Designing a Nanobody Against a Virion Structural Protein

This site on a Caudoviricetes virion structural protein poses a mixed chemical problem. Its strands and loops place acidic and basic side chains beside small nonpolar patches, so a binder must cover those patches while compensating polar groups for the water they lose.

Target sequence: MAAVALNTFKTIRHNLTNSTVGIYTAPIGVASIIVSAQIANISTGNTTYLATFSHFRTEGGQFDLIKDGGIPVKDALSPLTGRLVLETDDEIRVSSNENGVLQITMSVLETAKG

Starting nanobody: QVQLVESGGGLVQAGGSLRLSCAASGADFSRYSMTWFRQAPGKEREFVAAVSPSGKLTTYLPSVKGRFTISRDNAKNTVYLQMSSLKPEDTAVYYCGGKESFGNRDEDFVDYWGQGTQVTVSS

The predicted pose of the binder on its target:
């Protein structure tokens, strides 16, 4: 059995859709920290589009960190003001008011719990 | 790398039951959400079920909810799909997959796929 790295950095990339979808579920055996996230409006018109970025947990359900946050064209939104810790099975969920116009890039640190 | 091998498929009469297994090898099985997809002849691959890394959260295609149960045994690195009350429309190749997100049903976000196992339900 190969040794598991103590720290793993991951980049999660996703196109937002008008349905709420999960983009990252915290695994067993690691502490997961969302280090940064940026949602960009990549459309070519002049329309501001709305993003929702949420934390989901079985108990208590979904809590929105940003709900319907407006992102003008040629601009981006950071839904986090600091780091966000996820417990096992917690999920980051995203949605937009329109398909194919917003993209998220999110950096995650996974550290072994010991 | 995770390698996935499905088994348990076969021919069964409508109303019958089958249990599919998906044996995983390689590191990090318990770190992934696991999923089953199926593909009927001439159709696109469709989501069937998913289970979270701990096994506590499950979600299902509406047409199979109540008939199929996904589960996992992290000690055995195995995912199961218990199928009951089978219908001819359940006929398909069933694929096991591993993904980073429990709540994403998009096949493009499945990182690892098995080779599939055929399920045929006769009327």
């Amino acid at each position: 059995m190969a040794a598991v790295a103590l720290n793993t950095f991951k980049t999660i990339r996703h196109n937002l859709t008008n349905s709420t979808v999960g983009i990252y579920t915290a695994p067993i055996g690691v502490a997961s920290i969302i280090v940064s996230a940026q949602i960009a409006n990549i459309s070519t018109g002049n329309t501001t589009y709305l993003a929702t970025f949420s934390h989901f947990r079985t108990e208590g359900g979904q809590f929105d960190l940003i709900k319907d946050g407006g992102i003008p064209v040629k601009d981006a939104l950071s839904p986090l003001t600091g780091r966000l810790v996820l417990e096992t099975d917690d999920e980051i969920r995203v949605s937009s008011n329109e398909n194919g116009v917003l993209q998220i890039t999110m950096s995650v640190l996974e550290t072994a719990k010991g | 790398q995770v390698q996935l091998v499905e088994s348990g498929g076969g021919l069964v009469q409508a109303g019958g039951s089958l249990r599919l297994s998906c044996a995983a090898s390689g590191a990090d099985f318990s770190r992934y959400s696991m999923t089953w997809f199926r593909q009927a002849p001439g159709k696109e691959r469709e989501f069937v079920a998913a289970v979270s890394p701990s096994g506590k959260l499950t979600t299902y295609l509406p047409s199979v909810k109540g008939r199929f149960t996904i589960s996992r045994d992290n000690a055995k690195n195995t995912v199961y799909l218990q199928m009951s009350s089978l219908k001819p429309e359940d006929t398909a190749v069933y694929y096991c997959g591993g993904k980073e997100s429990f709540g994403n049903r998009d096949e493009d976000f499945v990182d690892y796929w098995g080779q599939g196992t055929q399920v045929t339900v006769s009327s």

All structures and outcomes here are computed, so read every effect on binding as a prediction rather than a measurement. Numbering runs sequentially along each chain, without an antibody scheme. Each round alters the template, meaning the best design so far, within the nanobody's binding loops, CDR1 to CDR3.

Round 1. Problem: What does S54K in CDR2 do? Solution: Predicted affinity is lower, and the template stays. Binder Ser54 rests against target Ile28 and hydrogen-bonds to target Asp89 through both backbone and side chain. The lysine variant cannot be placed reliably, but a long cation may be a poor substitute for that short hydroxyl, even beside an acid.

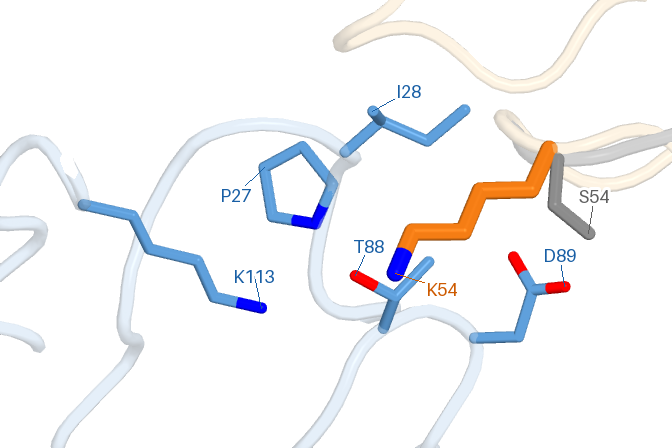
S54K, laid onto the earlier pose, with the old side chain gray, the new one orange and target residues, including Ile28 and Asp89, blue. Each close-up shows one of several predicted models, with close polar atoms joined by dashes; the text follows the consensus of the predictions, so the two can differ.

Round 2. Problem: How does S54I fare at the same position? Solution: It is inferior by the score and is dropped. Isoleucine could in principle pack against target Ile28, but it has no hydroxyl for Asp89, and its binding geometry is uncertain. Both replacements suggest that this spot prefers a small hydrogen-bond donor.

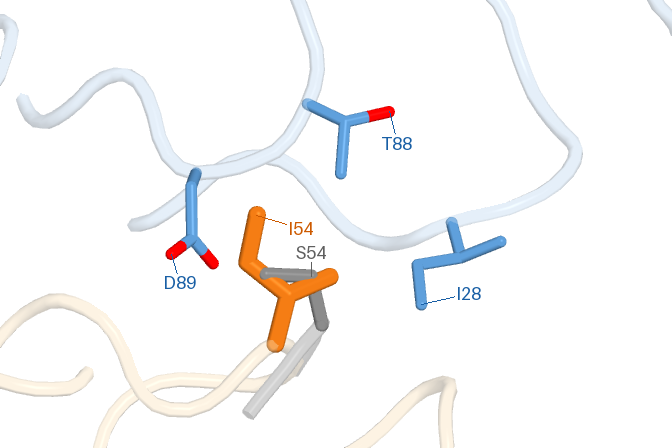
S54I beside target Ile28, Thr88 and Asp89.

Round 3. Problem: What follows from pairing S52G with P53G in CDR2? Solution: Predicted affinity is lower, so neither is kept. In the template, Ser52 hydrogen-bonds to target Asp89 and Pro53 lies against target Thr25 and Pro27. No dependable pose emerges for the variant. Glycines remove those side chains and probably loosen the loop, though their separate costs are unknown.

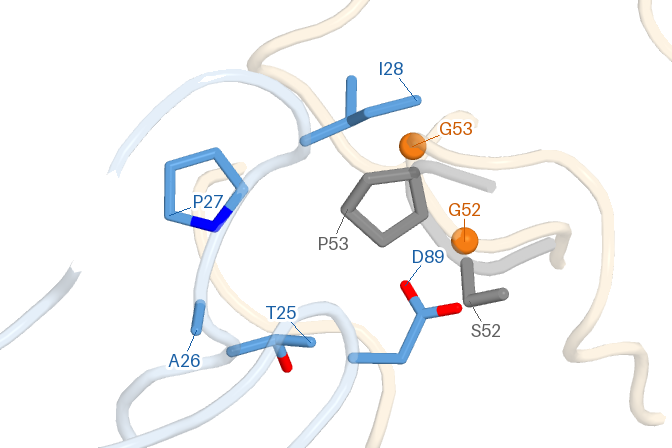
S52G and P53G near target Thr25, Pro27 and Asp89.

Round 4. Problem: How does CDR3 respond to S101M? Solution: The variant is inferior by the score and is set aside. Binder Ser101 packs against target Ile23 and hydrogen-bonds to Glu91 and the backbone of Gly22 and Ile23. Methionine may be too long for this space, although the model is too uncertain to show it.

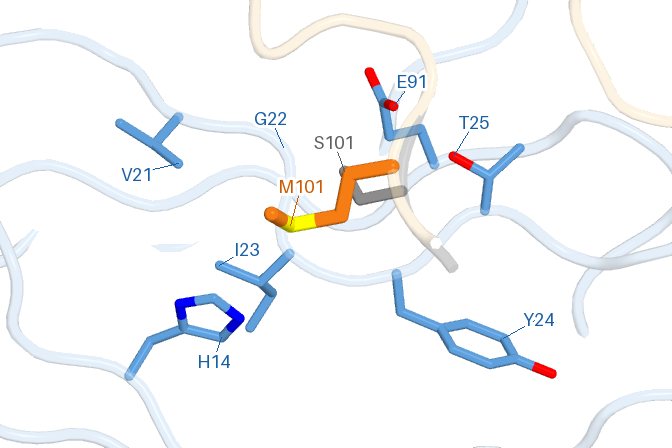
S101M among target Gly22, Ile23 and Glu91.

Round 5. Problem: What is the effect of K56R in CDR2 with K99A in CDR3? Solution: The pair gives lower predicted affinity, leaving the template as it is. Binder Lys56 only grazes target Asp89, and binder Lys99 has no consistent partner on the target. The variant has no trustworthy placement, and these contacts do not explain the loss.

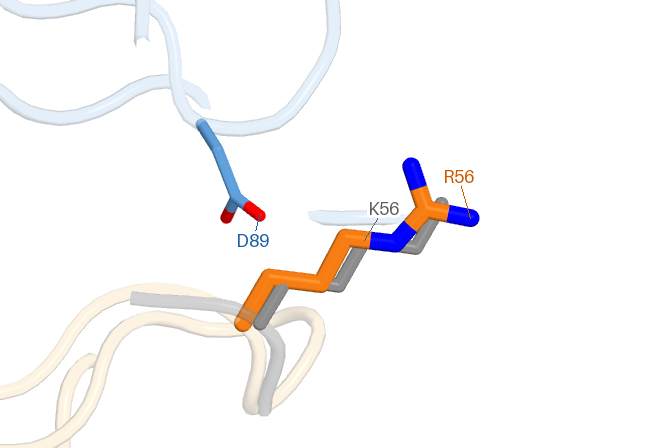
K56R beside target Asp89.

Round 6. Problem: What happens with S30G in CDR1? Solution: Predicted affinity is higher, and this design becomes the template. Binder Ser30 merely brushes target Ile28, whereas Gly30 forms a hydrogen bond with it, backbone to backbone. Glycine's flexibility probably lets the loop adopt the necessary shape. Elsewhere, binder Glu100 stops packing against target Lys10 but keeps their salt bridge.

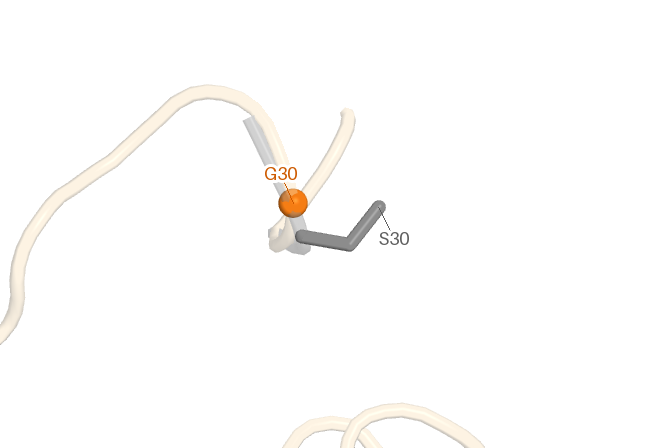
S30G, with no target residue near enough to draw.

Round 7. Problem: How does S101A compare with the template? Solution: It is superior by the score and is carried forward. Binder Ala101 still packs against target Ile23, while giving up serine's hydrogen bonds to Glu91 and the Gly22 backbone. Those bonds may not repay the cost of stripping water from the hydroxyl. Taken with methionine's result, this suggests a space suited to a small nonpolar group.

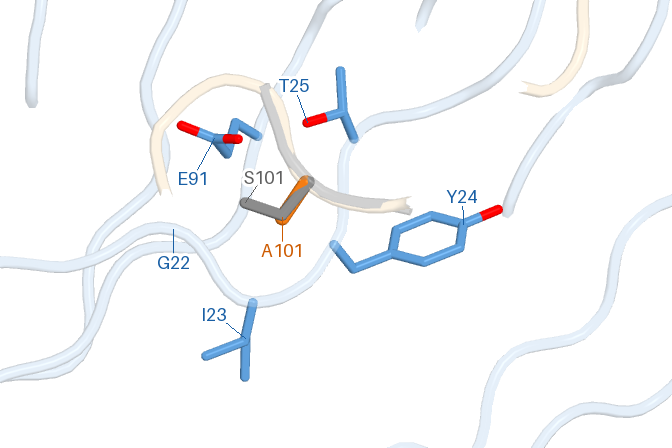
S101A near target Gly22, Ile23 and Glu91.

Round 8. Problem: What do R31Y in CDR1 and E100T in CDR3 do together? Solution: Predicted affinity is higher, and both join the template. Binder Arg31 forms a salt bridge with target Glu110 but sits near the similarly charged Lys10. Tyr31 hydrogen-bonds to both, packs against Glu110 and preserves the contact with target Pro27. Binder Thr100 gives up glutamate's salt bridge to Lys10 while keeping the backbone bond to target Thr25. Meanwhile, binder Leu57 gains packing against target Phe56, and binder Ser54 loses it against Ile28. Relief of charge repulsion is a plausible contributor, but neither change is tested alone.

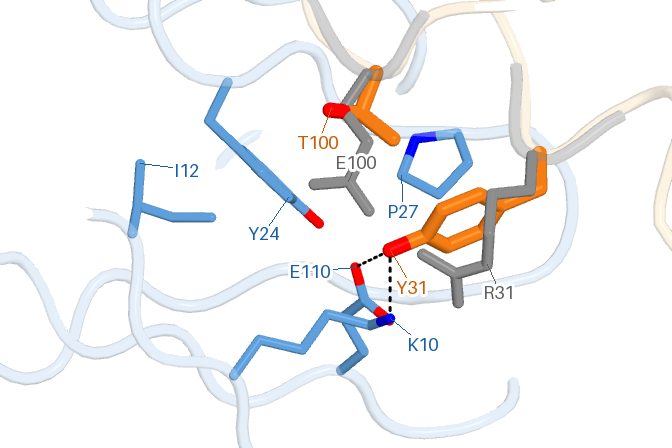
R31Y and E100T with target Lys10, Pro27 and Glu110.

Round 9. Problem: Where does T100P leave the design? Solution: Predicted affinity is essentially unchanged, and the template retains Thr100. Proline keeps the backbone hydrogen bond to target Thr25. Since proline has no amide hydrogen, that bond presumably uses the binder's carbonyl oxygen, which either residue can supply.

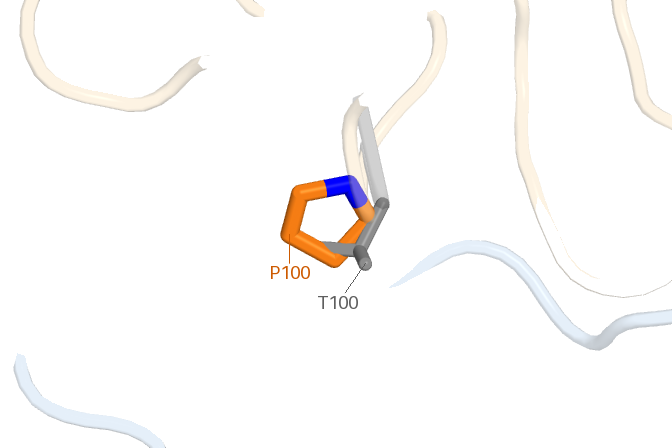
T100P, with no target residue within drawing range.

Round 10. Problem: What comes of L57Y in CDR2 combined with T100H? Solution: The pair is far inferior by the score and is discarded. Binder Leu57 lies against target Phe56 and Thr58; tyrosine keeps Thr58 but trades Phe56 for Asp89. Binder His100 preserves the backbone bond to target Thr25, and binder Asn104 gains a hydrogen bond to the target's Gly22 backbone. Lost nonpolar packing may matter, though histidine could share the blame.

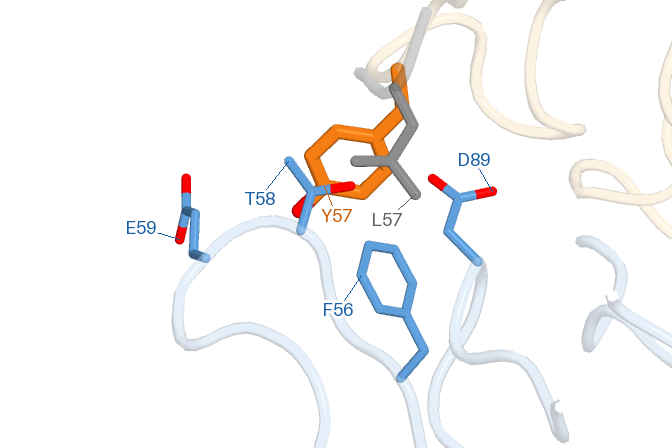
L57Y near target Phe56, Thr58 and Asp89.

Round 11. Problem: How does P53Q perform? Solution: Predicted affinity is much lower, so Pro53 stays. Glutamine maintains the packing against target Thr25 and Pro27 and adds a hydrogen bond from its backbone to Asp89. Binder Ser54 regains its contact with target Ile28, while binder Leu57 loses Phe56. These contacts hardly explain so large a drop; proline's ring may be holding CDR2 in shape.

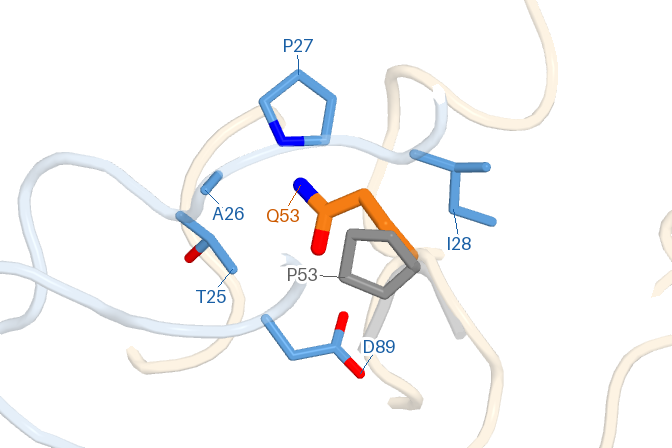
P53Q beside target Thr25, Pro27 and Asp89.

Round 12. Problem: What does F102P do in CDR3? Solution: By the score it is far inferior, and the template stands. Binder Phe102 packs against target Thr25, and its backbone hydrogen-bonds to Thr25 and Glu91. The variant's pose is unresolved, but proline removes both the aromatic ring and the amide hydrogen, either of which could matter.

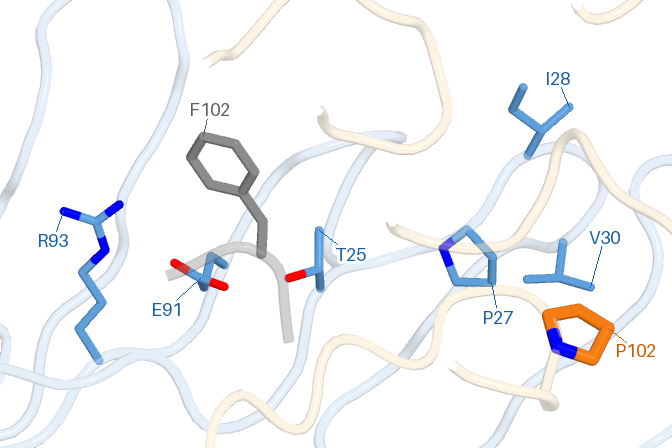
F102P, laid onto the earlier pose, near target Thr25, Glu91 and Arg93.

Round 13. Problem: How do G55Y in CDR2 and G103R in CDR3 fare together? Solution: They give much lower predicted affinity, and neither is adopted. Binder Gly55 just reaches target Asp89, while the backbone of binder Gly103 hydrogen-bonds to target Gly22 and Glu91. The variant settles into no convincing arrangement. Tyrosine might distort CDR2, or arginine might be repelled by target Arg93.

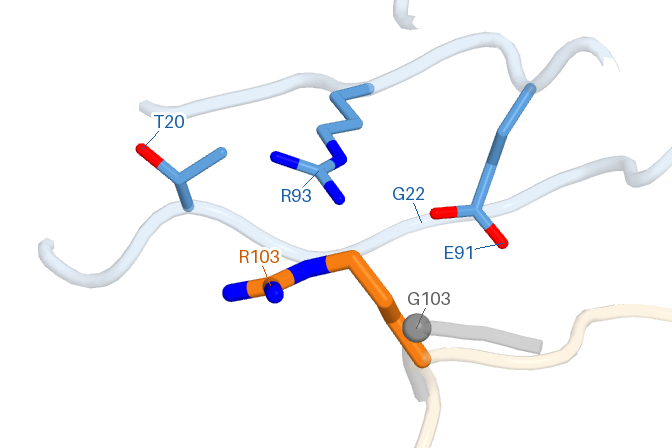
G103R among target Gly22, Glu91 and Arg93.

Round 14. Problem: What results from S52T with G103F? Solution: This design is superior by the score and becomes the template. Binder Thr52, like serine, both touches and hydrogen-bonds to target Asp89. Binder Phe103 keeps the backbone bonds to target Gly22 and Glu91 and adds packing against Arg93, while binder Asn104 gains a bond to the Gly22 backbone. Aromatic rings pair well with arginine, which may explain the gain, although threonine's share is unknown.

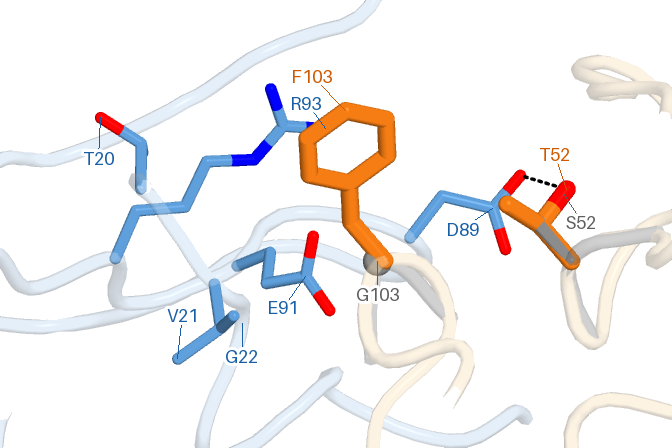
S52T and G103F with target Gly22, Asp89, Glu91 and Arg93.

Round 15. Problem: What happens when Y31R and F103G restore the starting residues at those positions? Solution: Predicted affinity is lower, so the template is retained. Binder Arg31 recovers its salt bridge to target Glu110, along with its closeness to positive Lys10. Binder Gly103 keeps its backbone bonds but loses the packing against target Arg93, and binder Asn104 loses its Gly22 bond. This supports the aromatic residues jointly without separating their contributions.

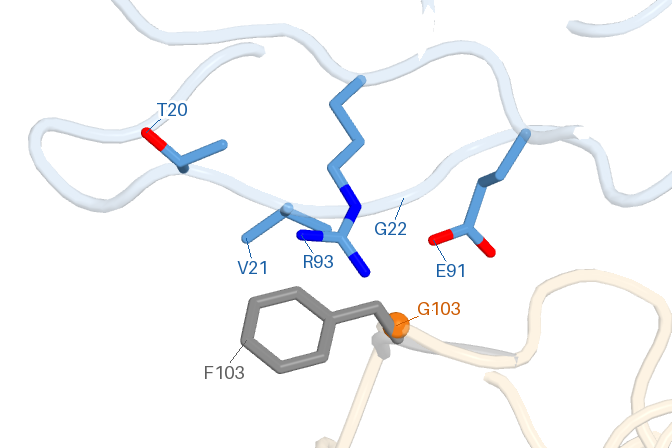
F103G near target Gly22, Glu91 and Arg93.

Round 16. Problem: What is the effect of F102K? Solution: Predicted affinity is far lower, and Phe102 remains. Lysine could in principle keep the backbone bonds to target Thr25 and Glu91, yet the variant cannot be positioned with confidence. Together with proline's result, this suggests that the phenyl ring itself matters, perhaps through its packing against Thr25.

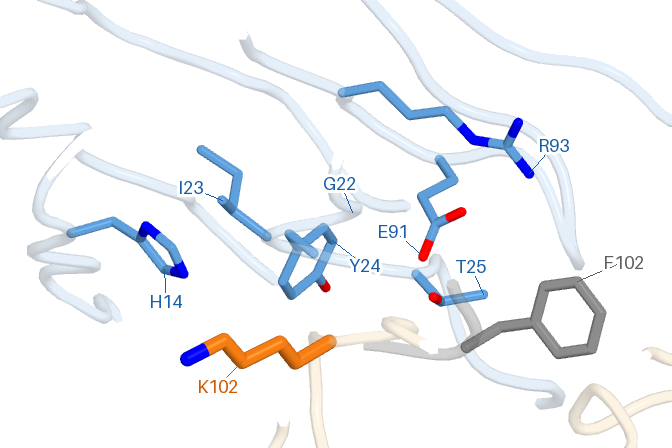
F102K, laid onto the earlier pose, near target Thr25, Glu91 and Arg93.

The best design is the template from round 14, carrying S30G, R31Y, S52T, E100T, S101A and G103F. Its predicted affinity is much higher than the starting design's, and its interface is modeled with confidence.

Final nanobody: QVQLVESGGGLVQAGGSLRLSCAASGADFGYYSMTWFRQAPGKEREFVAAVTPSGKLTTYLPSVKGRFTISRDNAKNTVYLQMSSLKPEDTAVYYCGGKTAFFNRDEDFVDYWGQGTQVTVSS

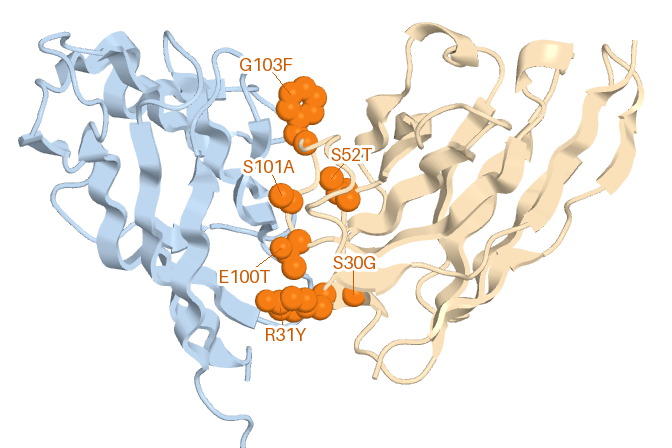
The final complex, with the target pale blue, the binder pale orange and side chains that differ from the start as orange spheres.

The predictions favor a binder that combines backbone hydrogen bonds with closely fitted side chains. In CDR1, that means glycine at 30 to reach the backbone of target Ile28 and, in the combinations tried, neutral tyrosine at 31 to bridge target Lys10 and Glu110. In CDR2, they favor small hydroxyl residues at 52 and 54 around target Asp89, proline at 53 against Thr25 and Pro27, and leucine at 57 against Phe56 and Thr58.

In CDR3, the favored backbone bonds to target Gly22, Thr25 and Glu91. Binder position 100 accepts threonine or proline, 101 does best with alanine against target Ile23, and 102 prefers phenylalanine. Another phenylalanine at 103 appears to suit target Arg93, while binder Asn104 and Phe109, never varied, engage target His14.

The predictions argue against larger side chains at binder positions 54 and 101, and against replacing Pro53 or Phe102. More tentatively, because the evidence comes from paired changes, they discourage placing positive charge beside target Lys10 or Arg93.